The target is a deoxycytidylate deaminase from Caudoviricetes, the tailed bacteriophages, possibly just one domain of the protein. The site spans a helical face carrying R7, E10, M11, L14 and W18, a neighboring strand around V40 and Y42, and loops that include K20, K34 to V37 and R47 to D51. All structures and binding effects here are computed, and nothing has been measured.

Target sequence: MHSWDKRFMEMAELVASWSKDPRTKVGCVLADSKHRVLGVGYNGFPRGVNDRDDRYANREVKLAMVKHAEENAVFNAAKHDLSDAVAYVTLAPCSSCAGTLIQAGVRRVVFPEPDPEHMTRHYGNYELMLQMLSEARVLKSVITKEGVIK

Starting design, a 67-residue minibinder: DEEEEYERPEYLQEMLIVLMNVMRDFEDSDEAFKAMIEFLKRLGKKKLSREEFMDEVMEFLRRLRKN

In silico complex, binder last:
Amino acid sequence: MHSWDKRFMEMAELVASWSKDPRTKVGCVLADSKHRVLGVGYNGFPRGVNDRDDRYANREVKLAMVKHAEENAVFNAAKHDLSDAVAYVTLAPCSSCAGTLIQAGVRRVVFPEPDPEHMTRHYGNYELMLQMLSEARVLKSVITKEGVIK
Amino acid sequence: DEEEEYERPEYLQEMLIVLMNVMRDFEDSDEAFKAMIEFLKRLGKKKLSREEFMDEVMEFLRRLRKN
Repeated sequence: MHSWDKRFMEMAELVASWSKDPRTKVGCVLADSKHRVLGVGYNGFPRGVNDRDDRYANREVKLAMVKHAEENAVFNAAKHDLSDAVAYVTLAPCSSCAGTLIQAGVRRVVFPEPDPEHMTRHYGNYELMLQMLSEARVLKSVITKEGVIK
Repeated sequence: DEEEEYERPEYLQEMLIVLMNVMRDFEDSDEAFKAMIEFLKRLGKKKLSREEFMDEVMEFLRRLRKN
């Protein structure tokens, strides 16, 4: 457990590093129960949309055009059955992306413990995200700053 | 210059999936996993064509089998 969950989180961090977002880089890895990688995604513009640096530098434009890592990972894995998949995300998903993972049939979501400053700004959305996962019976695993999975 | 950046994510995704599936079957060790991560970090910093990417991946896999 510890070895593979940590490996896939480290892989998700690598995927995050591919993002051109100047402020927040997020990565997501989808893997099955046999530890096969089904798809990966990072926050970025959709396929075919020019990935210009000036668009990322303009916050309003970036927010209008960017897709989240979780959504990109799910669509990049679209040819696979995700009902046995675990999603490894380098940042706690927002409620919208939790909805995407639920609709995809993902069985478990793994993400790092949010820092206190982020929680202050996003607490309500985070609580809704957790409630959605619980109601849909999608398991969650939170990685502490010490690297312990809870 | 921007057109090549759009295609890089797809190559990296495909290569990650191939490498992980090969490593899962043949080289299930923390050392091999770390080597794969470092290899992909180096490739991610390069401006390579699809064929050059595939050549690098095949060479990496050849080295893993020697260990």

The binder's first helix lays L12, L16, I17 and M20 across a largely hydrophobic patch of the target, while its second helix sets F33 and L40 against the target's helical face. Swaps are always in the binder, and each variant is built from and compared with the best design so far.

The first variant, Y6->Q with E10->R, is predicted to bind better. Both first-helix positions face the same target loop: Y6 grazes target V49, and Q6 grazes G48. R10 rests against target R47 as the glutamate did, but now brings like charges together, so the contacts don't explain the gain. Both swaps are kept.

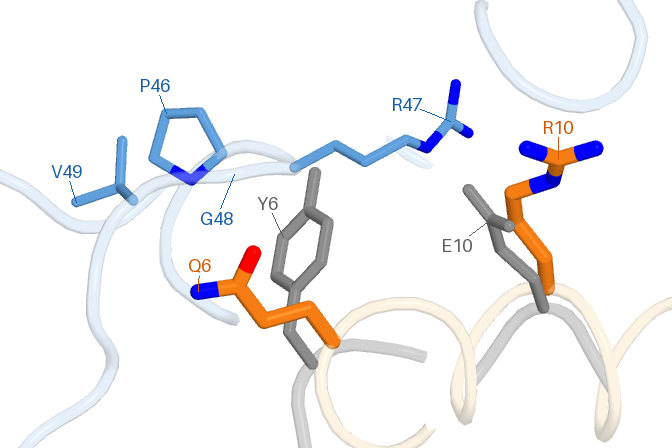
Y6->Q and E10->R beside target R47, G48 and V49, with old side chains gray, new ones orange and target residues blue. These views use one predicted model apiece and draw its polar contacts as dashes; the description keeps to bonds found in a majority of the models.

P9->I with F33->L gives a predicted loss. Before the swaps, P9 sits against target Y42 and F33 against target R7 and E10. The variant can't be placed reliably, so its contacts are unknown. Leucine may be a poor substitute for a flat ring lying along those long side chains.

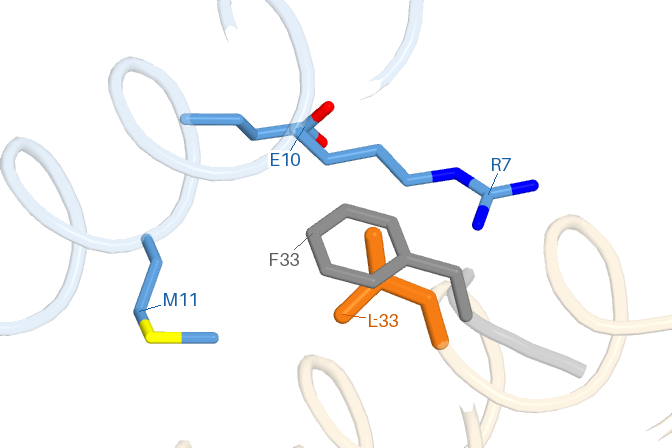
F33->L near target R7, E10 and M11, with the variant overlaid on the earlier pose.

Combining Q6->M, L12->Y and F33->L is predicted to be very damaging, and the binding position is again uncertain. Besides removing the F33 ring and changing a marginal contact with target G48, this puts a larger, more polar residue where L12 meets target W18. Crowding there is one possible cause.

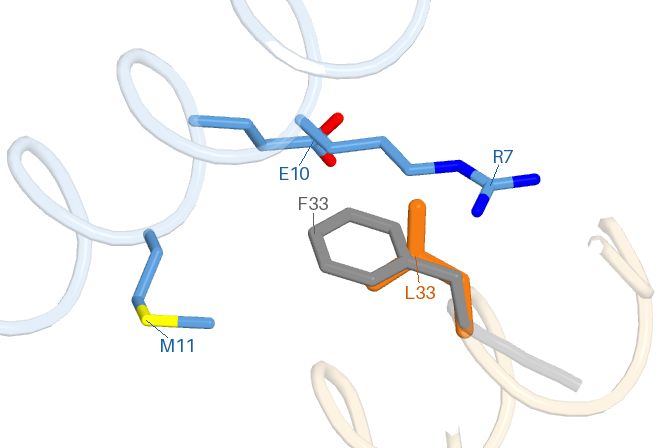
F33->L and target R7, E10 and M11, with this variant superimposed on the earlier pose.

L16->R, N21->F and R24->E together are predicted to bind far worse, with no dependable model of the complex. In the best design so far, L16 touches target M11 and W18, N21 hydrogen-bonds to the backbone of target V37, and R24 lies along target H35 and R36. Putting a charge on the hydrophobic patch and removing a hydrogen-bonding amide could both be costly.

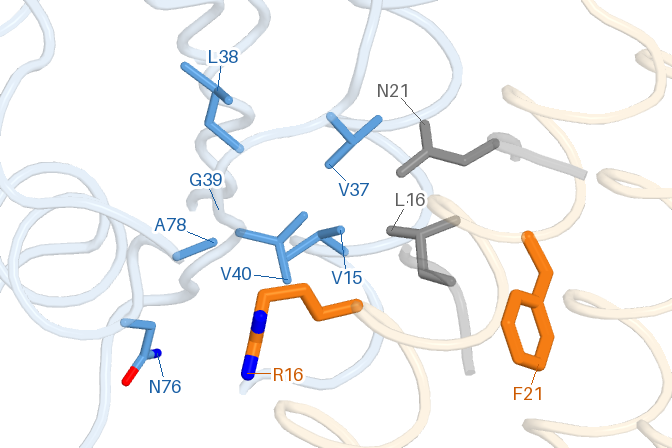
L16->R and N21->F, with target V15, V37 to V40 and N76.

E2->W, P9->K and D30->E bring a large predicted gain. E2 has no stable partner, whereas W2 spreads over target G48, V49 and N50. K9 keeps proline's contact with target Y42, and also reaches target W18 and hydrogen-bonds to its backbone. E30 only brushes target R7, with which D30 forms a salt bridge.

Elsewhere, binder Q6 gains a hydrogen bond to the target G48 backbone, E5 regains its starting salt bridge with target K20, and F33 reaches target M11. Better anchoring of the first helix probably explains the gain, though no swap is tested alone. All three carry forward.

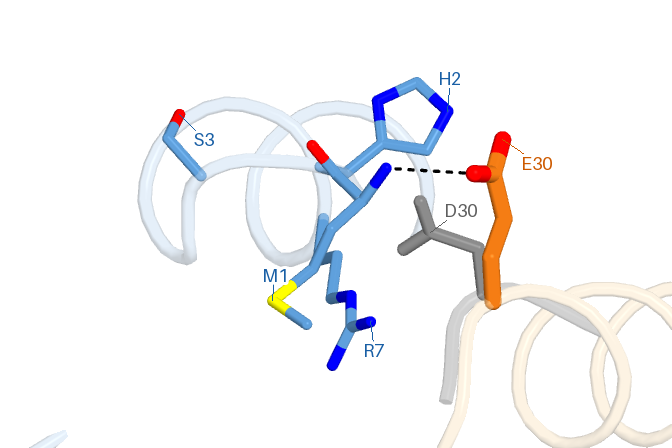
D30->E beside target S3 and R7.

With W2->S and Y11->N, the design is predicted to bind much worse. S2 hydrogen-bonds to target N50 and D51 but gives up the indole's broad contact with the loop. Neither residue at binder position 11 steadily touches the target. Even with binder R10 no longer close to the like charge of target R47, the small polar side chain appears not to replace the buried surface.

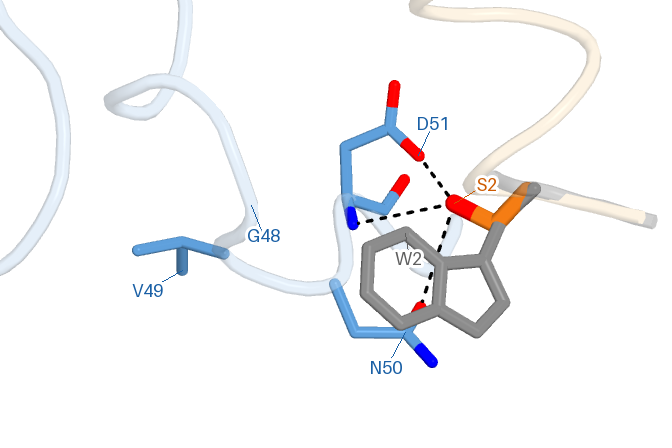
W2->S at the target loop from G48 to D51.

K9->E plus Q13->E produces a large predicted loss. E9 hydrogen-bonds to target Y42, but loses the bond to the W18 backbone and sits near the negative target D51. E13 still touches target W18 and V40, but lacks glutamine's hydrogen bond to target N76. Carboxylates normally cannot donate hydrogen bonds, which may account for both missing links.

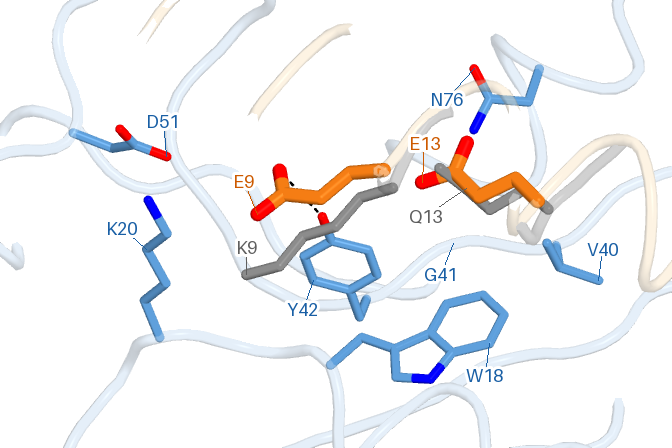
K9->E and Q13->E among target W18, V40, Y42, D51 and N76.

M20->L with R24->S is predicted to be strongly damaging, and leaves the binder's placement in doubt. M20 fits among target W4, M11 and V37, where a branched leucine may adapt less easily. R24 contacts target W4, H35 and R36 and hydrogen-bonds to the K34 backbone, a reach that serine is unlikely to match.

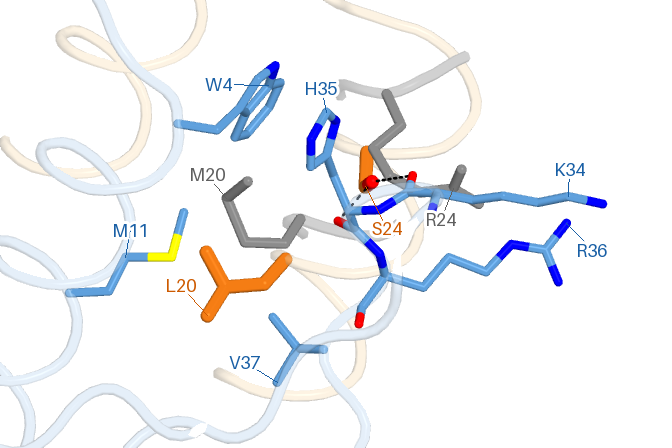
M20->L and R24->S with target W4, M11 and K34 to V37.

The variant with E5->Q and E30->F is predicted to bind worse. Neutral Q5 loses the salt bridge to target K20, and F30 finds no lasting partner where E30 skims target R7. Removing acids near these basic residues may be the problem, but the binder also changes pose, which blurs any local explanation.

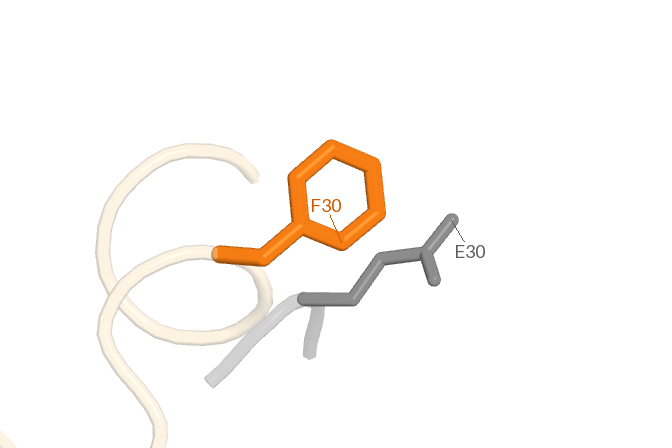
E30->F, with the old binder overlaid on the new pose and no target residue close enough to draw.

A predicted loss follows from W2->H and I17->V. H2 touches target N50 and hydrogen-bonds to D51, but no longer covers G48 and V49, and binder Q6 loses its bond to the G48 backbone. V17 keeps isoleucine's contact with target V37. As with serine, this suggests that the loop rewards a broad ring more than an added hydrogen bond.

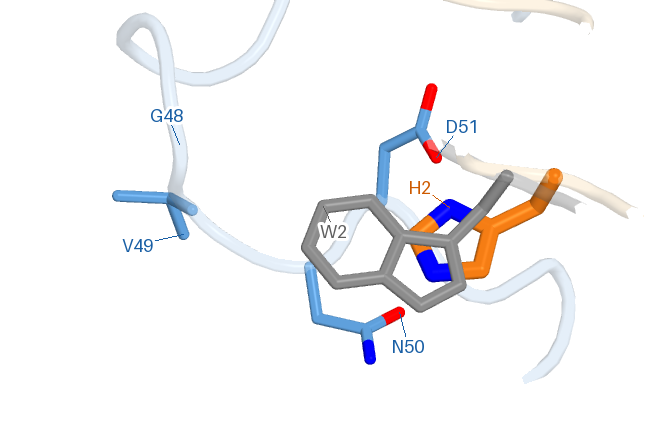
W2->H against target G48, V49, N50 and D51.

N21->F, D28->E and F33->Y are predicted to bind far worse, and no trustworthy arrangement emerges. The swaps add bulk where N21 lightly meets target R36 and V37, lengthen the loop residue that forms a salt bridge with target R7, and add a hydroxyl to the ring lying on target R7, E10 and M11. Any of these could upset a close fit.

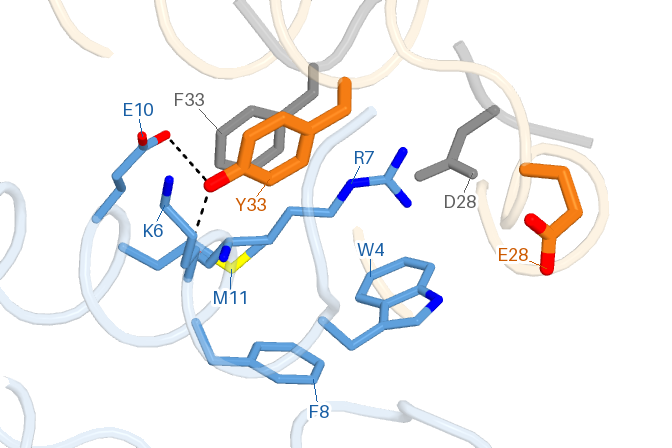
D28->E and F33->Y near target R7, E10 and M11.

Pairing Q13->R with I17->V gives a large predicted loss and an unresolved binding position. Q13 fits between target W18 and V40 while bonding to N76, and I17 touches target V37. Since V17 keeps that contact when paired with H2, the long, charged arginine is the likelier cause of the disruption.

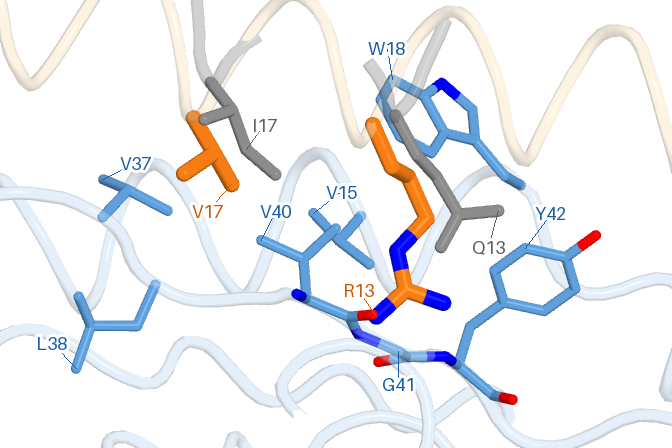
Q13->R and I17->V near target W18, V37 and V40, with the variant overlaid on the earlier pose.

L16->D with F33->E is predicted to be severely damaging. L16 normally meets target W18, and F33 meets target R7, E10 and M11. Neither acid holds a steady contact, and the binder adopts another pose. The cost of stripping water from charged groups probably makes them unsuitable at these sheltered positions.

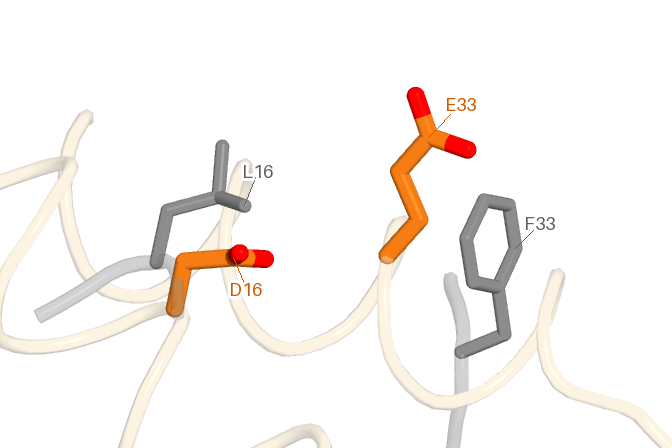
L16->D and F33->E, with the old binder superimposed on the new pose and no target residue within drawing range.

Swapping E30->R and I37->V in the second helix is predicted to make binding much worse. The light touch of E30 on target R7 and the contact of I37 with target M11 both disappear as the pose changes. R30 may be repelled by R7, and valine may be too short to reach M11.

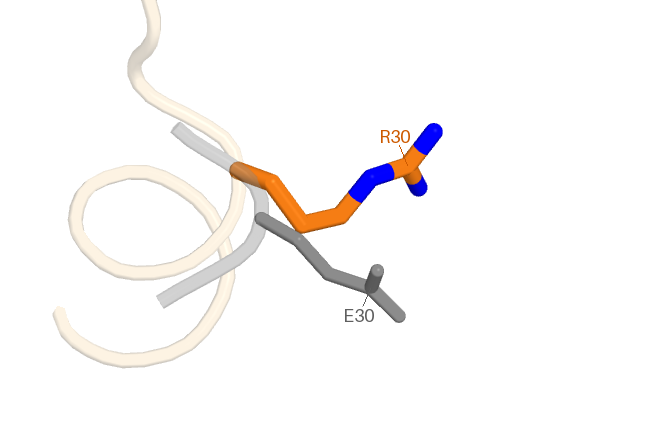
E30->R, with the old binder placed on the new pose and no target residue near enough to show.

I17->L, R24->H and F33->Y amount to a large predicted loss, with no reliable placement. They reshape the side chain against target V37, shorten the one bonding to the target K34 backbone, and again add a hydroxyl near target R7, E10 and M11. Every variant replacing R24 or F33 fares worse, although each carries other swaps too.

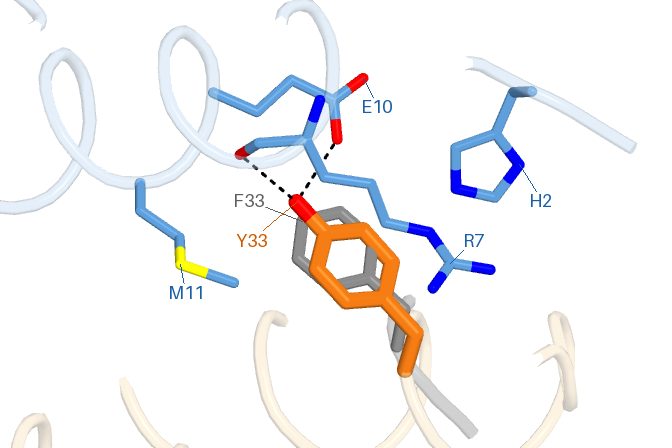
F33->Y beside target R7, E10 and M11.

E38->A with L40->M is predicted to be advantageous. Neither residue at binder position 38 steadily contacts the target, while M40 keeps leucine's contact with target L14 and extends to W18. Binder L16 also picks up target L14, I17 moves from target V37 to G39 and V40, and F33 lets go of target M11. Methionine's reach plausibly helps, though alanine could contribute by favoring the helix. Both swaps are kept.

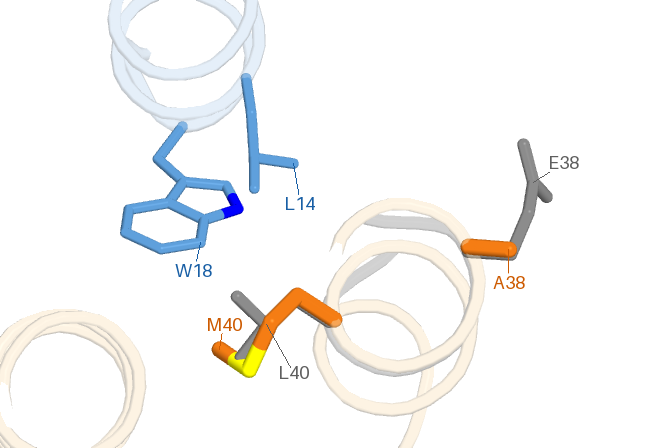
E38->A and L40->M, with target L14 and W18.

That variant is the best overall and is predicted to bind far better than the start, with a confidently modelled interface. It carries E2->W, Y6->Q, P9->K, E10->R, D30->E, E38->A and L40->M.

Final sequence: DWEEEQERKRYLQEMLIVLMNVMRDFEDSEEAFKAMIAFMKRLGKKKLSREEFMDEVMEFLRRLRKN

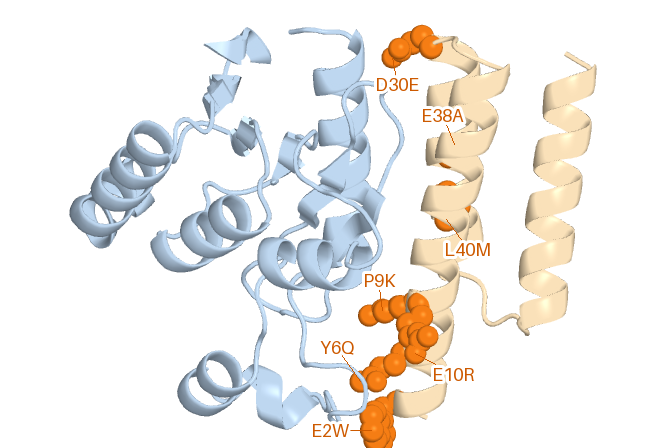
The final complex, with the target pale blue, the binder pale orange and side chains that differ from the start as orange spheres.

Bearing in mind that the swaps come in groups, the predictions favor a hydrophobic center: binder L12, L16, I17, M20 and M40 over target M11, L14, W18, V37 and V40, with phenylalanine at 33 against target R7 and E10. They also favor a broad aromatic at binder position 2 on the target's G48 to N50 loop, and a neutral glutamine at 13. Binder Q6, K9, N21 and R24 supply hydrogen bonds to the target backbone. Around the rim, binder E5 pairs with target K20, D28 and E30 with target R7, and K34 with target E10.

The predictions argue against new charges at binder positions 13, 16 and 33, an acid at 9, smaller side chains at 2 or 24, and losing the rim's acids. Even conservative swaps at 17, 20 and 33 appear only in variants predicted to bind worse, so shape seems to matter there as well as hydrophobicity.